How does a small protein grip a surface where strands, loops and a short helix place greasy side chains next to acidic ones? It has to cover the nonpolar groups while compensating any polar group it takes away from water. That is the problem posed by this site on Immunity protein 50 from Actinomycetes.

The target sequence, possibly a single domain of the protein: MRFVETHWNGSGFFLDPSAYVAELPRLRGVLPPGAWAFASDPGHYDISSADRCVKDLELAAIRPATDKSGRLDLEFAPNRFKHDRGLRISYSGVTHFSIDYAHAIDWMLVDAVLLDEILPDEDGGCVHEIALTDASITIRCEDLHAVWGEAN

The starting minibinder, 65 residues long: MITLTLKDGELLATVDDEELREKFKRAFNQYKGVDDPEPPSGNQWYIEFPEFKAVMRMIEEEEKQ

The predicted pose of the binder on its target:
Amino acid sequence: MRFVETHWNGSGFFLDPSAYVAELPRLRGVLPPGAWAFASDPGHYDISSADRCVKDLELAAIRPATDKSGRLDLEFAPNRFKHDRGLRISYSGVTHFSIDYAHAIDWMLVDAVLLDEILPDEDGGCVHEIALTDASITIRCEDLHAVWGEAN
Amino acid sequence: MITLTLKDGELLATVDDEELREKFKRAFNQYKGVDDPEPPSGNQWYIEFPEFKAVMRMIEEEEKQ
């Protein structure tokens, strides 16, 4: 990630999106519109008050299209201590997808979101990087569309 | 190291560590009932994400014993 930082505070690591949030206004003209709408949501990094914060969501499903269209859905389940709804991110024009699990990290009992970053790619697409507790996700795509589920 | 990627629209797990690969193979076969088709190579498995999480939890439980 270029702007979102993870800091050690003596007892754990924490998310610091401040540099990325400061960069977002400059990205408006270069990010695809779905990526911009998702990254720029005021609740996206707001851990204190909003149910639209991505932190602590739990990766639940990876659903590639069965054709060669380059469509991919990621489904994140709500964290029951924080969220009242899950999140589906639908990526279009995917040219790269990977999740990398380091051997030194736990064997993936929880894949909770720590932070993410969306940067413009060449020719108008974007790269979405998602840091999880036990892994990192990288998606290169033309755009994405994020939809929060219904509250219960 | 384990990496999840897509191949022809299917989720593929690649297990690069030799020791972990044997544990993954045993756990995967146990989860599937041992009759699942062999993967394209000895270090890769087609797998759904919930299955992958279940297999990895089985490995972790075994290592704690």

All structures and outcomes here are computed predictions, and none comes from an experiment.

Initially, the binder's first strand pairs with the target, the backbones of Ile2 and Leu4 hydrogen-bonding to target Tyr101 and Ile99. Its second helix sets Phe49 against target Leu59, Ala60 and Ile62. Each round mutates the binder and is compared with the parent sequence, the best design so far. Mutations carry forward only when a variant improves on that parent.

What does Leu6→Val + Phe52→Ala + Met56→Leu do?

Result: The combination is predicted to be neutral. Val6 still touches target Pro64 and Phe97. In the second helix, Ala52 gives up target Tyr101, but Leu56 picks it up along with Trp107 and Leu109, which may compensate.

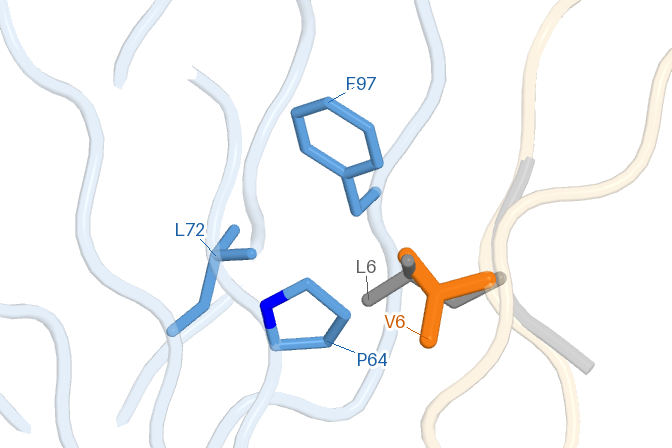
Leu6→Val near target Pro64, Leu72 and Phe97, with the old side chain gray, the new one orange and target residues blue. Here and below, any dashes link polar atoms that lie close in one sampled model; the text follows the consensus of the predictions, so the two can differ.

How does Leu11→Phe + Phe49→Leu + Glu60→Leu fare?

Result: Computed binding goes down sharply. In the parent, second-strand Leu11 and helical Phe49 share target Ile62, while Glu60 meets target Leu109. The variant cannot be placed reliably, so the cause remains unclear.

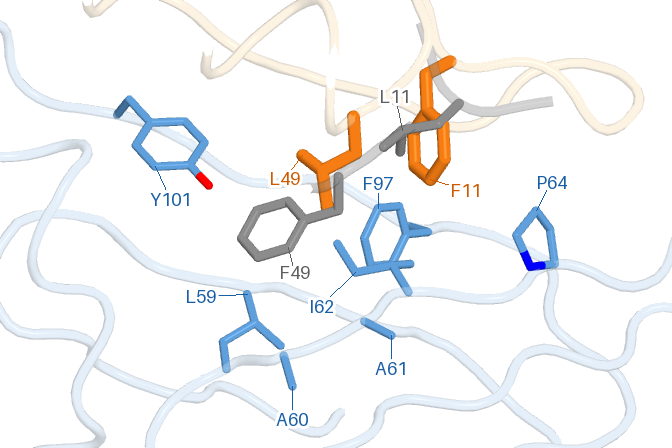
Phe49→Leu and Leu11→Phe, with target Leu59, Ala60 and Ile62.

What about Leu4→Ile + Leu20→Ser + Lys53→Arg + Arg57→Val?

Result: The calculation disfavors this set. Ile4 keeps leucine's partners and Arg53 gains a salt bridge to target Asp111, while Val57 loses target Leu109. The contacts offer no clear explanation, though isoleucine's branching near the backbone may fit less well.

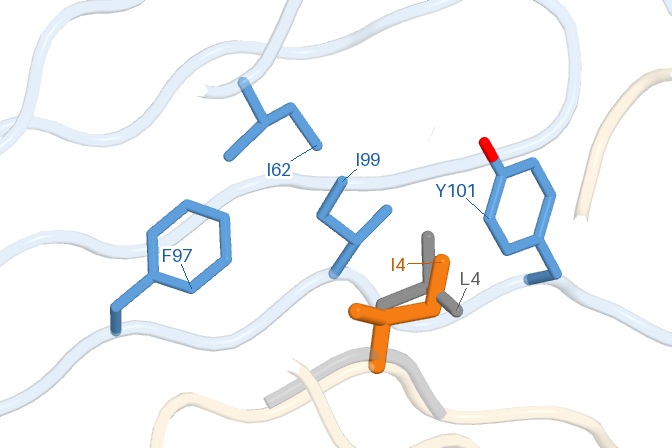
Leu4→Ile beside target Ile99 and Tyr101.

What follows from Ile2→Glu + Leu4→Phe + Glu63→Met?

Result: These mutations are expected to reduce affinity greatly. The strand pairing survives, but Phe4 touches only target Ile99, where leucine also reaches Tyr101. The ring may be the wrong shape, and a charge at binder position 2 could add to the cost.

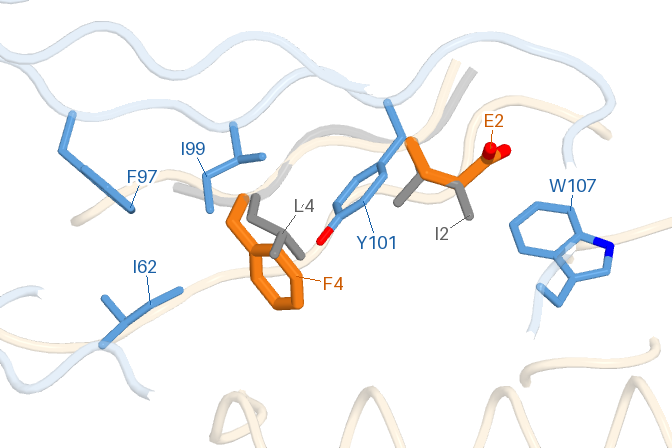
Leu4→Phe and Ile2→Glu, with target Ile99, Tyr101 and Trp107.

Where does Thr3→Val + Met56→Ile + Arg57→Lys lead?

Result: Computed binding is about unchanged. Val3 trades a hydrogen bond to target Asp100 for simple packing, and Ile56 gains target Ile105, Met108 and Leu109. The polar loss and nonpolar gain may cancel.

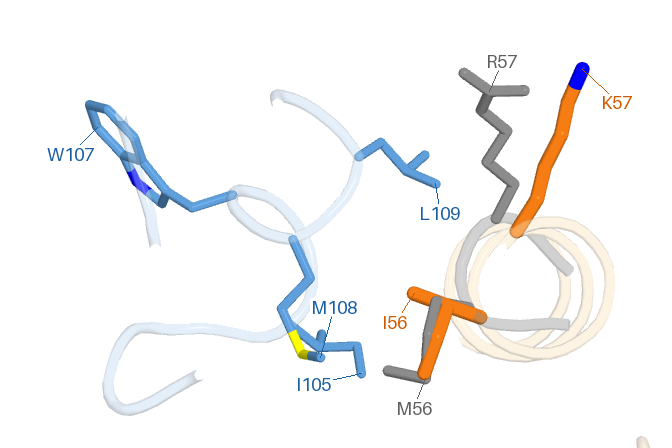
Met56→Ile and Arg57→Lys near target Ile105, Met108 and Leu109.

How does Ile2→Leu + Thr3→Lys + Phe52→Leu + Arg57→Trp compare?

Result: The calculation has no real preference. Lys3 replaces the hydrogen bond to target Asp100 with a salt bridge, and both new leucines touch target Tyr101 and Trp107. Trp57, however, lets go of target Leu109. Extra contacts need not add up to a better prediction.

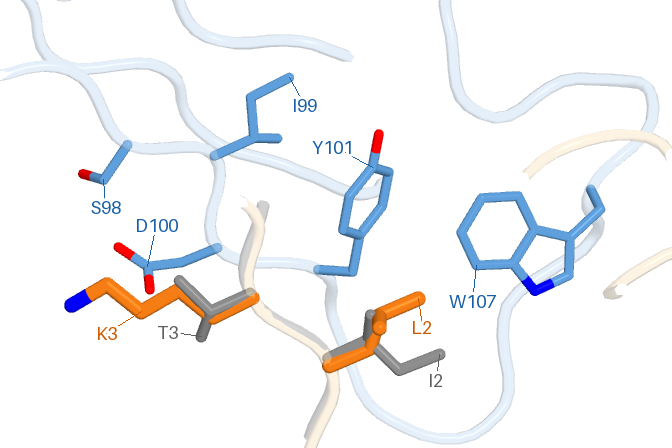
Ile2→Leu and Thr3→Lys, with target Asp100, Tyr101 and Trp107.

What happens with Leu4→Thr + Leu6→Ile + Phe49→Tyr + Glu60→Gln?

Result: The set is predicted to be deleterious. Tyr49 and Gln60 add hydrogen bonds to target Asp111 and Asp106, respectively, and Ile6 reaches target Leu72. Yet the small, polar Thr4 keeps only its backbone bond, losing leucine's packing against target Ile99 and Tyr101. That loss plausibly outweighs the gains.

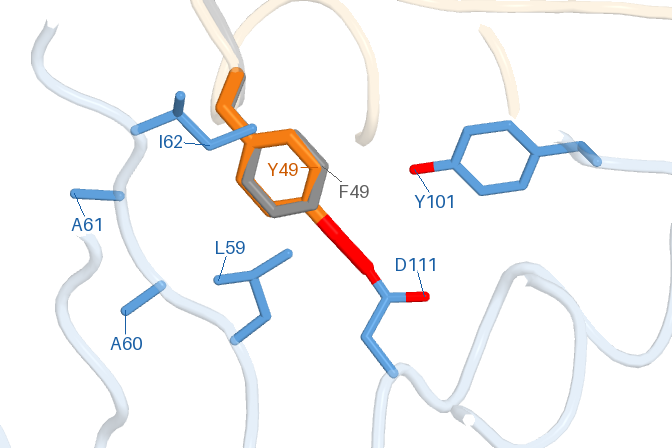
Phe49→Tyr among target Leu59, Ile62 and Asp111.

And Gly9→Asn + Gln30→Glu + Phe49→Tyr?

Result: Computed binding goes up, and this variant becomes the parent sequence. Tyr49 preserves the ring's contacts with target Leu59, Ala60 and Ile62 and adds a hydrogen bond to Asp111, a natural partner for a hydroxyl. Loop residue Asn9 bonds to the backbone of target Asp67, where glycine only grazes the surface, and Glu30 makes no lasting contact. Either new bond could contribute.

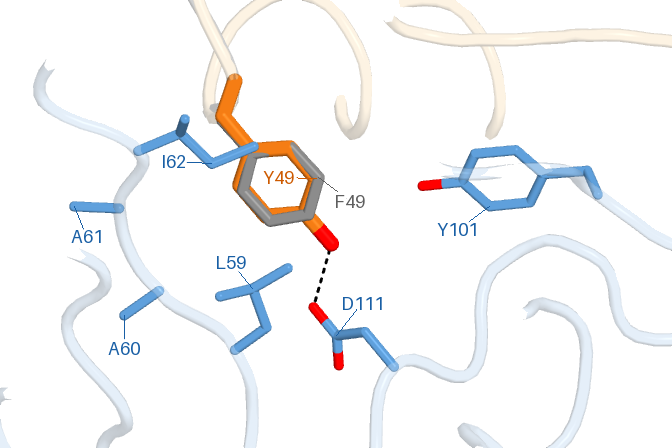
Phe49→Tyr, with target Leu59, Ala60, Ile62 and Asp111.

What is the effect of Leu4→Val + Asn9→Met + Leu20→Phe + Phe52→Tyr?

Result: This variant is strongly disfavored by the calculation. The shorter Val4 no longer reaches target Tyr101, and Met9 exchanges the bond to target Asp67 for contact with Pro64, Lys68 and Gly70. New packing between Phe20 and target Ile105 apparently cannot make up the difference.

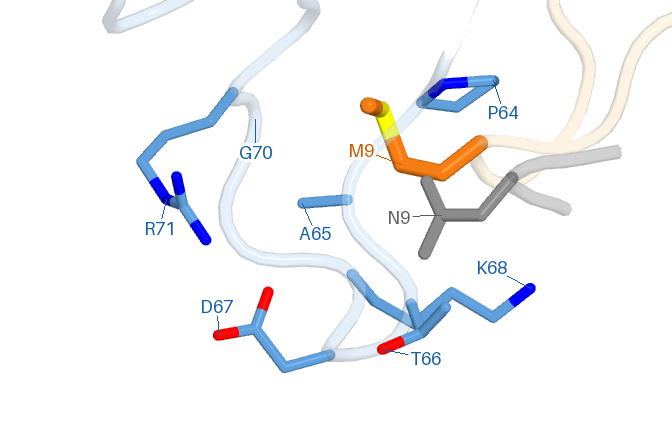
Asn9→Met by target Pro64, Asp67, Lys68 and Gly70.

How does the binder respond to Leu4→Ala + Leu6→Lys + Leu11→Arg?

Result: Predicted affinity falls steeply. No dependable model of the complex emerges. The parent's leucines cover nonpolar target residues including Ile62, Phe97 and Ile99, so shortening one and charging the others probably dismantles a hydrophobic patch.

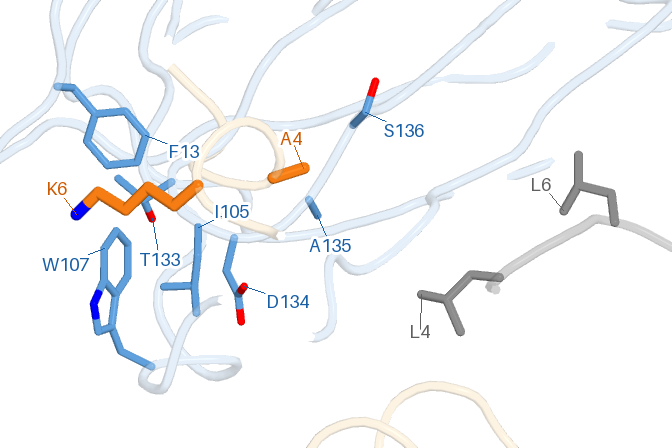
Leu4→Ala and Leu6→Lys overlaid on the parent's pose, with target Phe13, Ile105 and Trp107.

What comes of Thr3→Arg + Tyr49→Lys + Met56→Tyr?

Result: The trio is expected to reduce affinity. Arg3 and Lys49 turn hydrogen bonds into salt bridges with target Asp100 and Asp111, but Lys49 loses target Ala60 and Leu6 loses target Leu72. Charge pairing may be a poor substitute for a ring's broad surface.

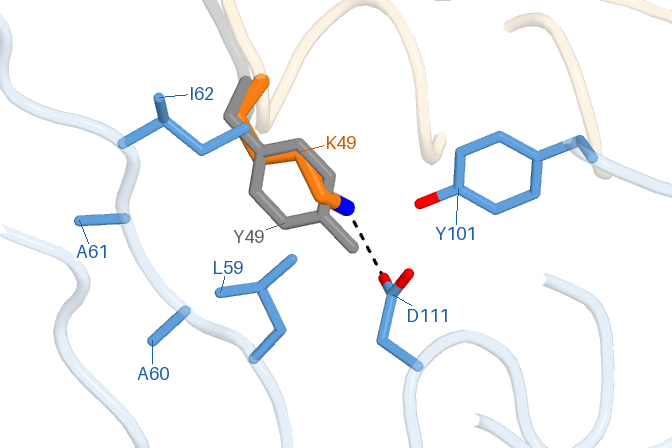
Tyr49→Lys near target Leu59, Ala60, Ile62 and Asp111.

What does Leu4→His + Leu6→Met + Phe52→Met + Glu60→Met bring?

Result: It is predicted to be highly deleterious. His4 retains leucine's partners and even hydrogen-bonds to target Tyr101, while Met6 swaps target Leu72 for Val94 and Thr3 loses its bond to target Asp100. Burying polar histidine may cost more than its bond repays.

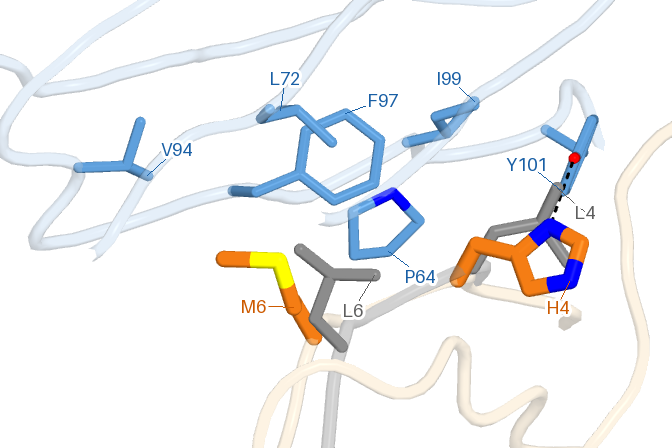
Leu4→His and Leu6→Met, with target Leu72, Val94, Ile99 and Tyr101.

How does Leu6→Ile + Pro39→Ser + Arg57→Met + Glu60→Gln turn out?

Result: The set is expected to enhance affinity, and all four mutations join the parent sequence. Met57 lies against target Trp107 and Met108, where arginine meets Leu109. Gln60 hydrogen-bonds to target Asp106 and the Trp107 backbone, whereas glutamate hardly engages. A neutral amide plausibly suits that acidic neighbor better. Ile6 keeps leucine's contacts and loop residue Ser39 has no steady partner, but individual contributions cannot be separated.

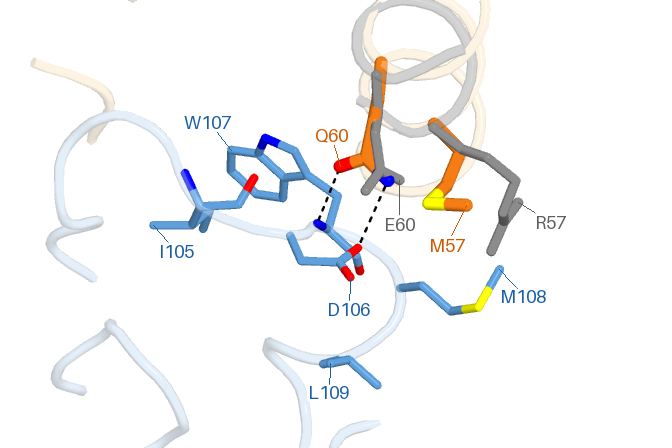
Glu60→Gln and Arg57→Met beside target Asp106, Trp107 and Met108.

What about Asn9→Gly + Glu18→Pro + Tyr49→Phe + Met57→Arg?

Result: Computed binding goes down. Gly9 and Phe49 lack the hydrogen bonds to target Asp67 and Asp111, and Arg57 leaves target Trp107 and Met108. Binder Ile2 also loses that tryptophan, so the damage may be spread over several positions.

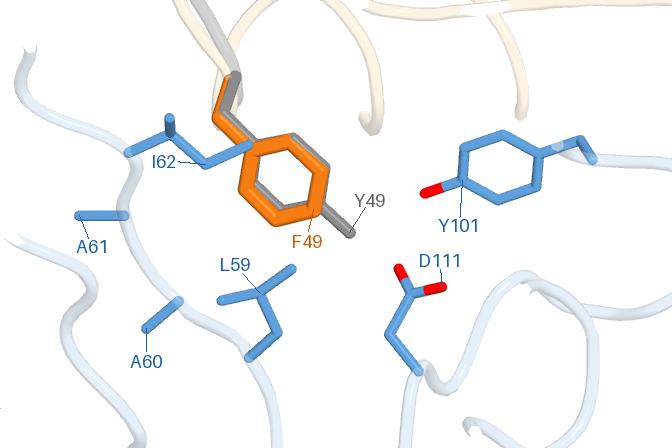
Tyr49→Phe, with target Leu59, Ala61, Ile62 and Asp111.

Where does Met1→Leu + Thr3→Asn + Tyr49→Met + Gln60→Tyr leave the design?

Result: The calculation disfavors it heavily. The variant's placement is too uncertain to reveal new contacts. Replacing the hydrogen-bond partners of target Asp100, Asp111 and Asp106 all at once is a possible cause.

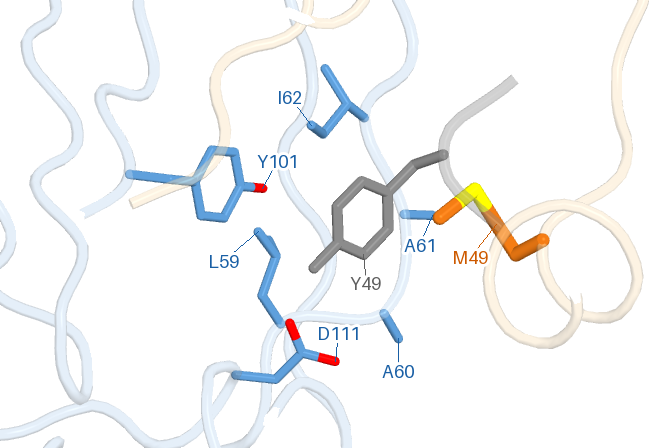
Tyr49→Met superimposed on the parent's pose, with target Leu59, Ile62 and Asp111.

What happens with Asn9→Gly + Tyr49→Leu + Met57→Arg + Gln60→Glu?

Result: A large drop in affinity is predicted. Leu49 keeps the nonpolar contacts but cannot hydrogen-bond to target Asp111, Arg57 disengages, and Gly9 loses target Asp67. Glu60 puts a negative charge near target Asp106, probably replacing a hydrogen bond with repulsion.

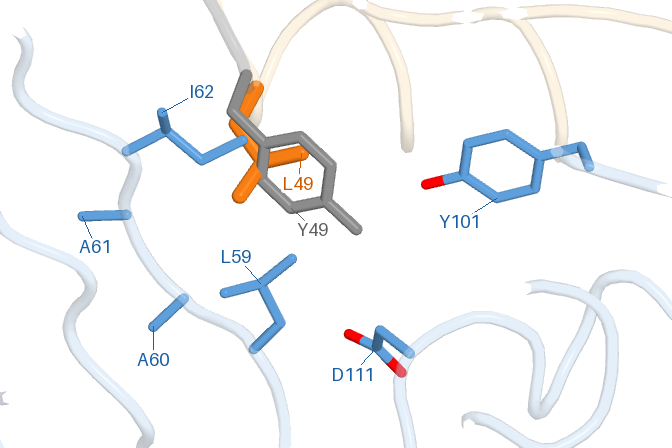
Tyr49→Leu among target Leu59, Ala60, Ile62 and Asp111.

How does Met1→Gly + Asn9→Gly + Ile59→Val fare?

Result: The change is predicted to be neutral, so the parent stays. Binder positions 1 and 59 have little or no target contact either way. Gly9 again forfeits the bond to target Asp67, suggesting that this bond is dispensable and that Tyr49 is the likelier source of their shared gain.

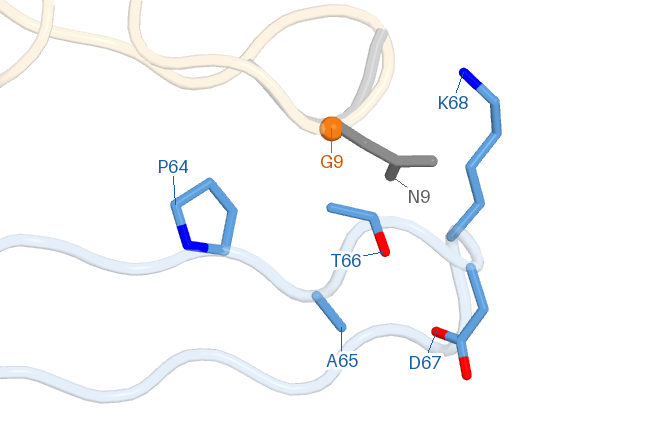
Asn9→Gly near target Pro64, Ala65 and Asp67.

The best design overall, favored by the calculation over the start and modelled with a confident interface, carries Leu6→Ile + Gly9→Asn + Gln30→Glu + Pro39→Ser + Phe49→Tyr + Arg57→Met + Glu60→Gln.

Its sequence: MITLTIKDNELLATVDDEELREKFKRAFNEYKGVDDPESPSGNQWYIEYPEFKAVMMMIQEEEKQ

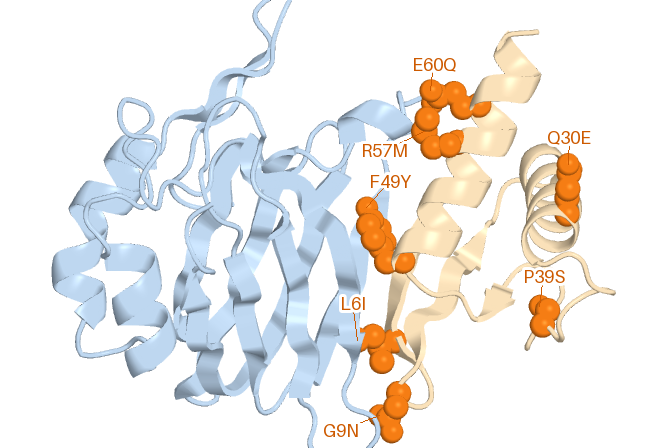
The whole final complex, with the target pale blue, the binder pale orange and side chains that differ from the start as orange spheres.

For this target, the predictions favor a binder strand paired with target Ile99 and Tyr101, with leucine at position 4. Every variant that replaces this leucine is disfavored, although each carries other mutations too. Nearby, they favor aliphatic side chains at binder positions 6 and 11, covering target Ile62, Pro64, Leu72 and Phe97. Binder positions 2, 3, 9, 52 and 56 appear more tolerant.

On the second helix, the predictions favor Tyr49, which combines ring packing with a hydrogen bond to target Asp111. They also favor nonpolar Met57 against target Trp107 and Met108, together with the neutral amide of Gln60 beside target Asp106. They argue against charging the hydrophobic strand positions, removing the ring at binder position 49, or facing target Asp106 with another acid.